# Tuning a nanobody against a Pseudomonas immunity protein 35 domain-containing protein

Target sequence: MISFEESLDMVINHLSKSPMPLVITYSEGFPDGWLFCFNSKQYVETGDFSFQLVGNGPIFVDKDTGELHFFGTALPPKEYVEEYSLRKRDKK

Starting nanobody (VHH): EVQLVESGGGLVQPGGSLRLSCAASGRHFGVFSMGWFRQAPGKGRELVASIRAYNGGTYYPDSVEGRFTISRDNAKRMVYLQMNSLRAEDTAVYYCAASIPYIGLPEPHYWGQGTQVTVSS

The target site combines helical residues, including Phe4, Glu5, Leu8, Asp9, Ile12, Val44 and Glu45, with a strand running from Val23 to Ser27. It offers hydrophobic side chains, acidic groups and backbone available for hydrogen bonding.

All structures and binding effects described here are computed, not measured. Each variant is built from and compared with the baseline, the best design so far. Substitutions are always in the nanobody, which is numbered sequentially rather than by an antibody scheme.

## Variant 1

Phe32Leu in CDR1 and Tyr54Asn in CDR2 are together predicted to weaken binding. In the baseline, Phe32 rests against target Leu8, and Tyr54 against target Val23 and Val44. The variant has no reliable placement on the target. Removing rings from both hydrophobic patches is a plausible cause, so the baseline stays.

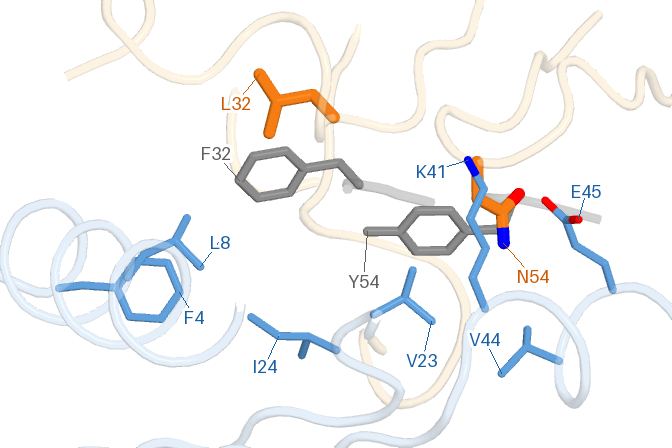
Tyr54Asn and Phe32Leu near target Leu8, Val23 and Val44, with old side chains gray, new ones orange and target residues blue. These views use one predicted model apiece and draw its polar contacts as dashes; the text follows the consensus of the predictions, so the two can differ.

## Variant 2

Combining Phe32Val with Ile100Gln and Tyr102Trp in CDR3 is predicted to weaken binding. Ile100 normally nestles against target Leu8, Tyr26 and Ser27, while Tyr102 has no consistent partner. The new binding mode is uncertain, but a smaller valine and a polar glutamine could both leave target Leu8 poorly covered.

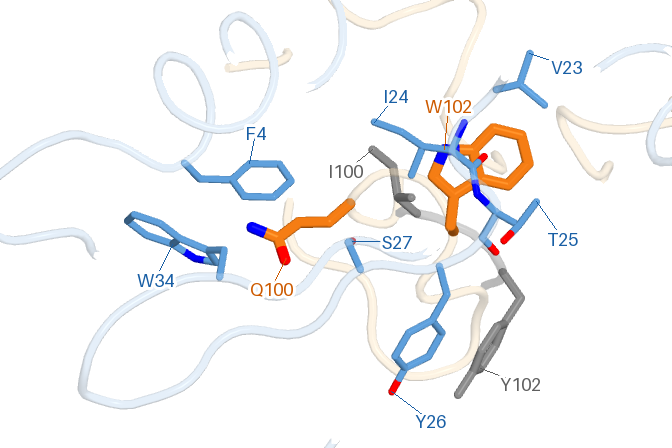
Ile100Gln and Tyr102Trp overlaid on the baseline pose, near target Phe4, Thr25 and Tyr26.

## Variant 3

Phe32Asp alone is predicted to weaken binding, and no dependable complex emerges. It replaces the ring touching target Leu8 with a short, charged group. Aspartate probably suits neither that leucine nor the acidic helix around it.

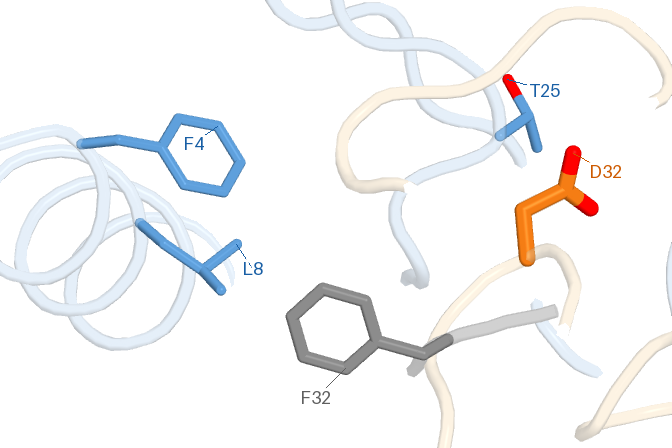
Phe32Asp overlaid on the baseline pose, near target Phe4, Leu8 and Thr25.

## Variant 4

With Arg27Tyr and His28Leu in CDR1, binding is predicted to weaken. Arg27 forms a salt bridge with target Asp9, and His28 hydrogen-bonds to the same residue while touching target Leu8 and Ile12. Tyrosine lacks the charge and leucine has no polar side chain, which may explain why the variant finds no clear position.

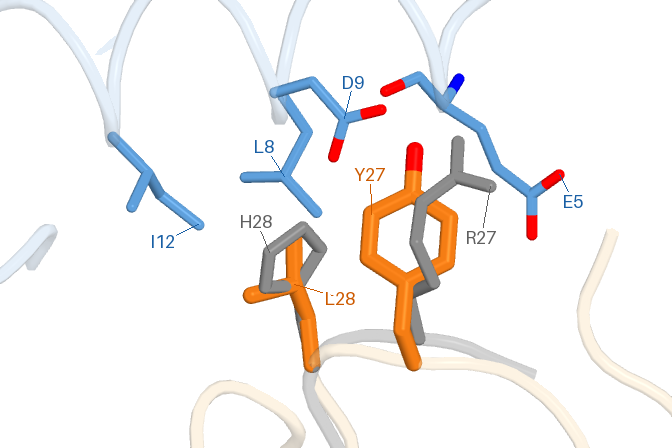
His28Leu and Arg27Tyr overlaid on the baseline pose, near target Leu8, Asp9 and Ile12.

## Variant 5

Phe32Gly is predicted to weaken binding, leaving the complex ill-defined. Glycine removes the side chain that meets target Leu8 and may loosen CDR1. Since it adds no charge, losing the ring seems costly in itself.

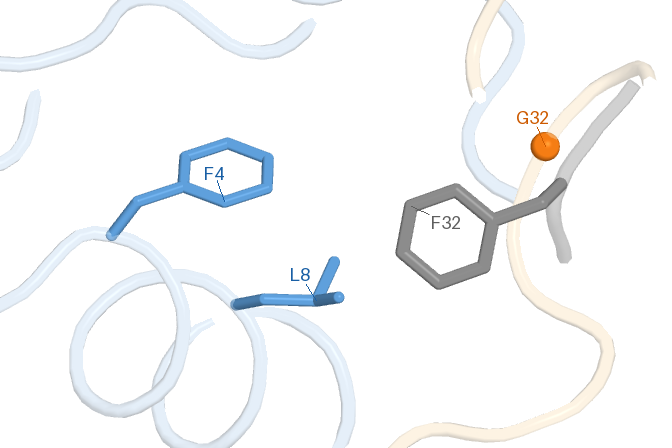
Phe32Gly overlaid on the baseline pose, near target Phe4 and Leu8.

## Variant 6

For Ile100Gly, the prediction is weaker binding. The isoleucine spans the gap between target Leu8 on the helix and Tyr26 and Ser27 on the strand. Without it the nanobody cannot be placed reliably, suggesting that this junction needs hydrophobic filling.

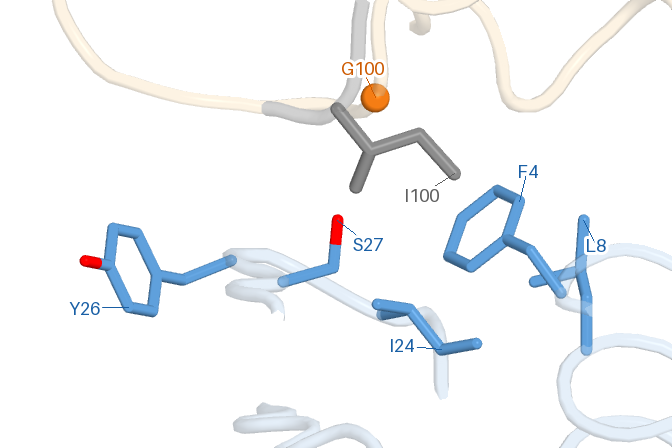
Ile100Gly near target Leu8, Tyr26 and Ser27.

## Variant 7

Phe32Met paired with Tyr102Gln is predicted to weaken binding and yields no trustworthy arrangement. Methionine is hydrophobic but may be too flexible to replace the ring against target Leu8. Tyr102 has no stable contact to lose, though its substitution could still contribute. The starting design remains the baseline.

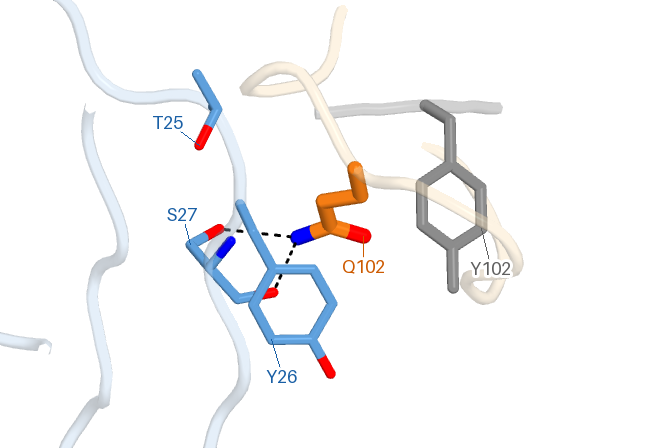
Tyr102Gln near target Thr25, Tyr26 and Ser27.

## Variant 8

Pro101Asn in CDR3 is predicted to strengthen binding. Proline touches target Thr25 and Tyr26, whereas asparagine keeps only Tyr26, so direct contacts do not explain the gain. Releasing proline's backbone constraint may let the loop fit the strand better. Asn101 joins the baseline.

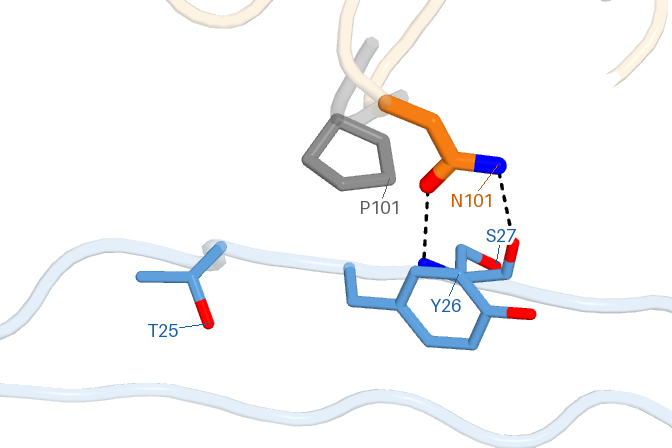
Pro101Asn near target Thr25, Tyr26 and Ser27.

## Variant 9

Phe32Tyr, Gly57Arg in CDR2 and His109Arg in CDR3 are jointly predicted to strengthen binding. Where phenylalanine touched target Leu8, Tyr32 keeps a ring and hydrogen-bonds to target Glu5. Arg109 lies against target Phe4 as histidine did, and position 57 has no regular partner before or after. The new bond and added positive charge may suit this acidic site, but their shares cannot be separated. All three carry forward.

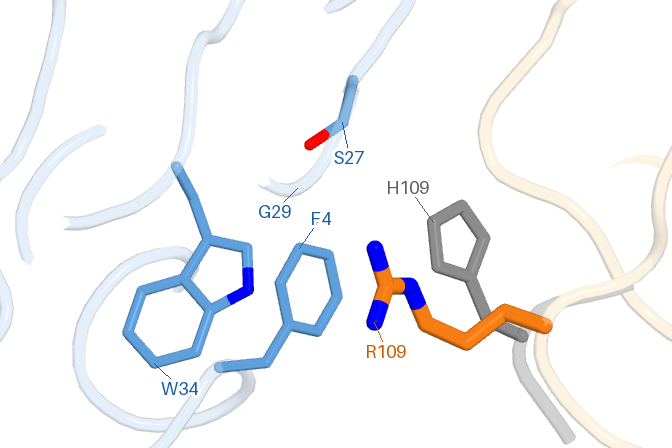
His109Arg near target Phe4, Ser27 and Trp34.

## Variant 10

Val31Ile in CDR1, with Tyr32Asp and Ile100Val, is predicted to weaken binding greatly. In the baseline, Val31 only grazes target Leu8 and Ile12, while Ile100 now also reaches target Phe4 and pairs its backbone with target Ser27. The variant's placement is unresolved. Valine may underfill position 100, and aspartate probably repels target Glu5, to which Tyr32 bonded.

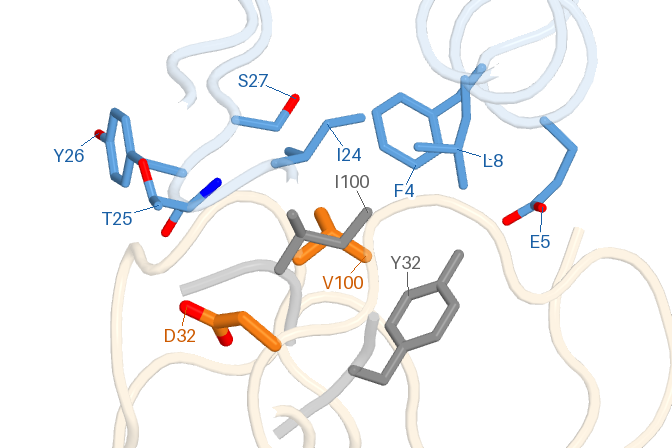
Ile100Val and Tyr32Asp overlaid on the baseline pose, near target Glu5, Leu8 and Tyr26.

## Variant 11

Much weaker binding is predicted for Tyr54Arg, Tyr102Trp and the CDR3 substitution Tyr110Ile. Baseline Tyr54 covers target Val23, Ile24 and Val44 and hydrogen-bonds to the Ile24 backbone. Tyr102 now touches target Thr25 and Val44, pairing backbones with Thr25, and Tyr110 bonds to target Glu5. No convincing complex results, perhaps because arginine fits the hydrophobic patch poorly and isoleucine cannot replace a hydroxyl.

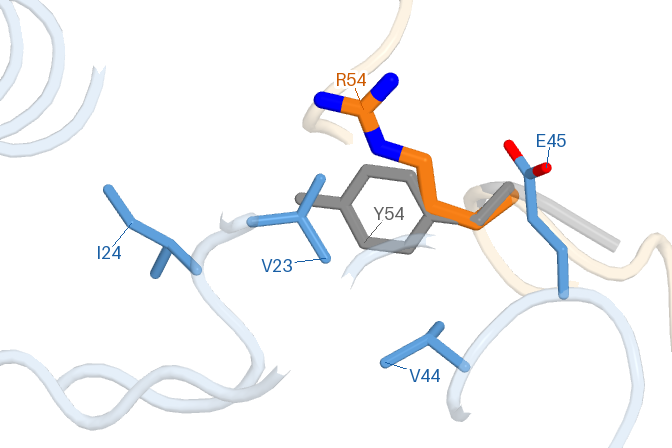
Tyr54Arg near target Val23, Ile24 and Val44.

## Variant 12

Tyr32Lys, Tyr54Ala and the CDR2 substitution Asn55Leu are predicted to weaken binding sharply, with the nanobody's position left in doubt. Lysine could in principle replace tyrosine's bond to target Glu5, but it lacks the ring. Alanine likely exposes target Val23 and Val44, and leucine is a less natural neighbour than asparagine for target Glu45.

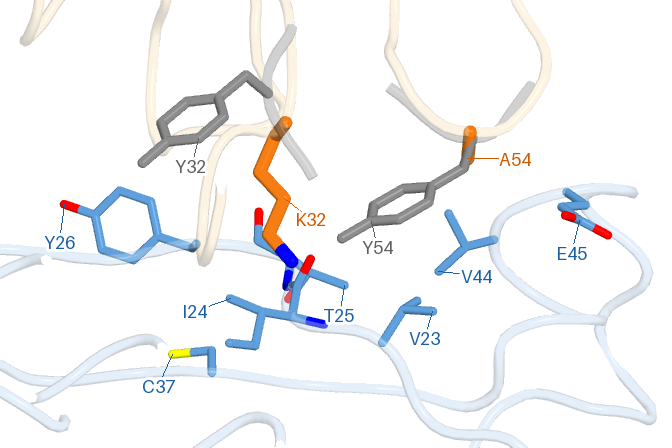
Tyr54Ala and Tyr32Lys overlaid on the baseline pose, near target Val23, Ile24 and Val44.

## Variant 13

Arg27Ser, His28Asp and Asn101Gln are predicted to weaken binding severely. Serine cannot keep the salt bridge to target Asp9, and aspartate puts a like charge where histidine bonded to it. Glutamine lengthens the side chain beside target Tyr26. Repulsion is a reasonable guess, though the modelled complex is too uncertain to show it. The baseline is still variant 9.

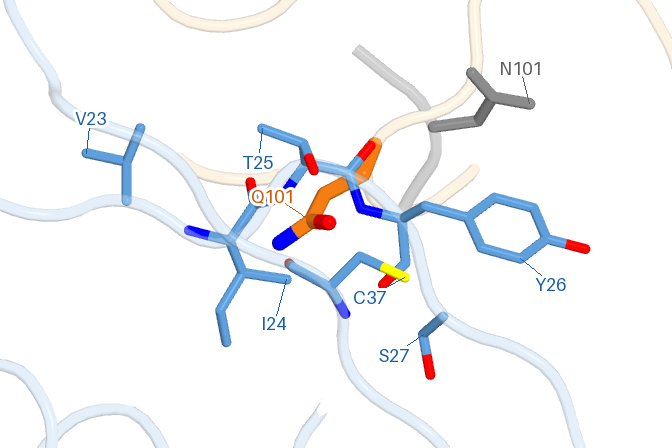
Asn101Gln overlaid on the baseline pose, near target Thr25, Tyr26 and Ser27.

## Variant 14

Ser33Thr in CDR1 with Tyr102Ser is predicted to strengthen binding. Ser102 gives up target Val44 but keeps its contact and backbone pairing with target Thr25, adding a side-chain hydrogen bond to that residue's backbone. Nanobody Asn101 loses its contact with target Tyr26. A small hydroxyl side chain may fit the strand edge better, although Thr33, which like serine has no lasting target contact, could help indirectly. Both enter the baseline.

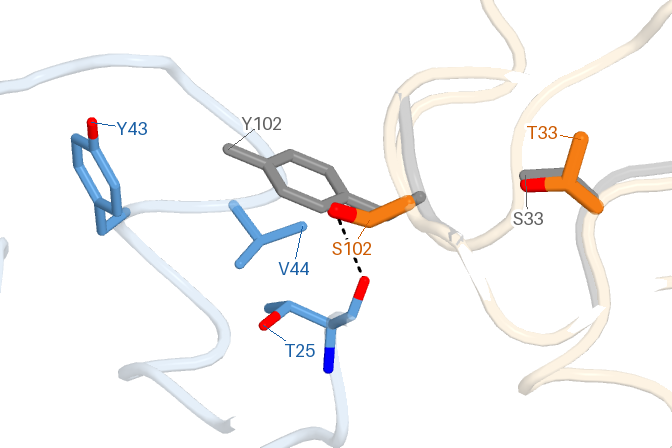
Tyr102Ser and Ser33Thr, with target Thr25, Tyr43 and Val44.

## Variant 15

The reversions Ser102Tyr and Arg109His are predicted to weaken binding. Tyr102 regains target Val44 but loses serine's extra bond to Thr25. His109 leaves target Phe4 to bond with the target's Ser27 backbone. Elsewhere, nanobody Asn101 recovers target Tyr26, but Tyr32 loses its baseline contact with target Leu8, and Tyr110 its bond to target Glu5. The looser hold on the helix may outweigh the gains, and neither reversion is kept.

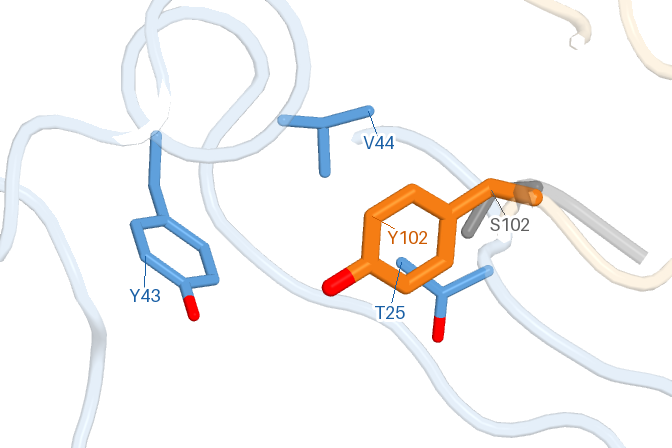
Ser102Tyr near target Thr25, Tyr43 and Val44.

## Variant 16

Tyr54Leu, Asn101Phe and Arg109Trp are predicted to weaken binding substantially, and no credible arrangement appears. Leucine cannot make tyrosine's hydrogen bond to the target's Ile24 backbone. Large rings may also crowd CDR3, where Asn101 only brushes target Thr25 and Tyr26, and Arg109 meets target Phe4.

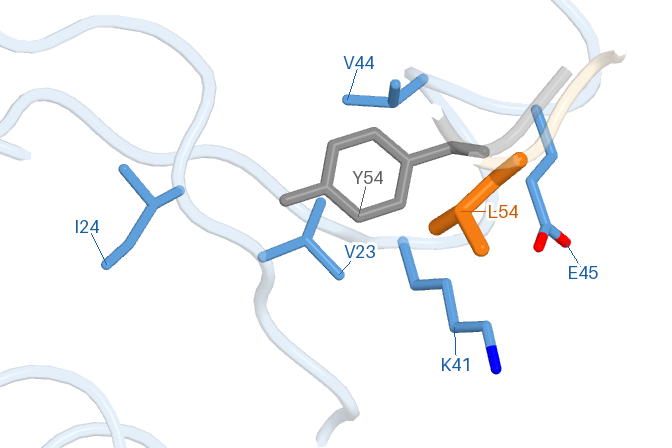
Tyr54Leu overlaid on the baseline pose, near target Val23, Ile24 and Val44.

## Variant 17

With His28Asn, Val31Thr and Arg109Leu, binding is predicted to weaken greatly. Yet Asn28 keeps histidine's contacts with target Leu8, Ile12 and Asp9, Thr31 still skims the helix, and Leu109 still meets target Phe4. Elsewhere, nanobody Tyr54 loses its contact and hydrogen bond with target Ile24. That shift or the lost positive charge may matter, but the local contacts do not explain so large a drop.

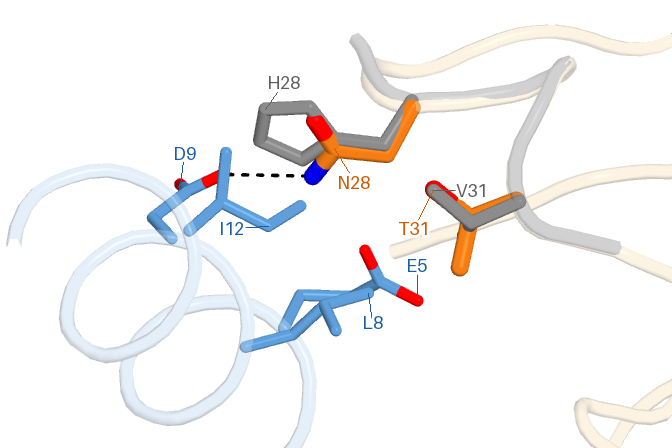
His28Asn and Val31Thr near target Leu8, Asp9 and Ile12.

## The resulting design

Variant 14 is the best overall, carrying Phe32Tyr, Ser33Thr, Gly57Arg, Pro101Asn, Tyr102Ser and His109Arg. It is predicted to bind far more strongly than the start, with moderate confidence in the modelled interface.

Final sequence: EVQLVESGGGLVQPGGSLRLSCAASGRHFGVYTMGWFRQAPGKGRELVASIRAYNGRTYYPDSVEGRFTISRDNAKRMVYLQMNSLRAEDTAVYYCAASINSIGLPEPRYWGQGTQVTVSS

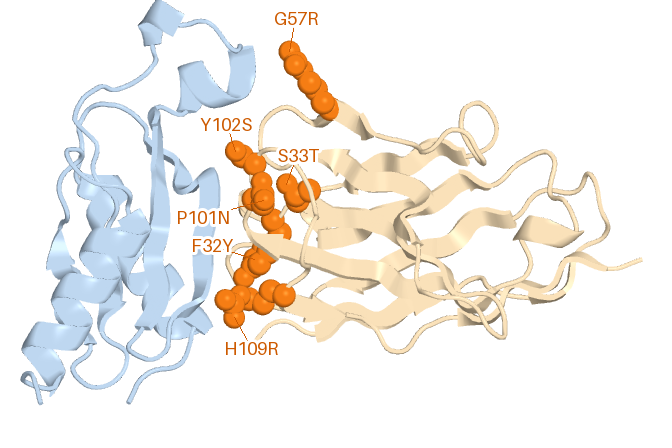
The whole final complex, with the target pale blue, the nanobody pale orange and side chains that differ from the start as orange spheres.

## What this target wants

Along the target's acidic helix, the predictions favor positive charge and hydrogen-bond donors: nanobody Arg27 and His28 for target Asp9, and Tyr32 and Tyr110 for target Glu5. They also favor hydrophobic cover, with an aromatic ring at nanobody position 32 against target Leu8, Ile100 between helix and strand, and the long Arg109 side chain against target Phe4.

At the strand, they favor nanobody Tyr54 over target Val23, Ile24 and Val44, with polar Asn55 beside target Glu45. In CDR3, asparagine is preferred to proline at 101, and a small hydroxyl side chain at 102 appears to suit the target's Thr25 backbone.

The predictions argue against aspartate at nanobody positions 28 and 32, losing the rings at 32 and 54, and shrinking Ile100. Only positions 32, 100 and 101 are tested singly, so the other preferences are more tentative.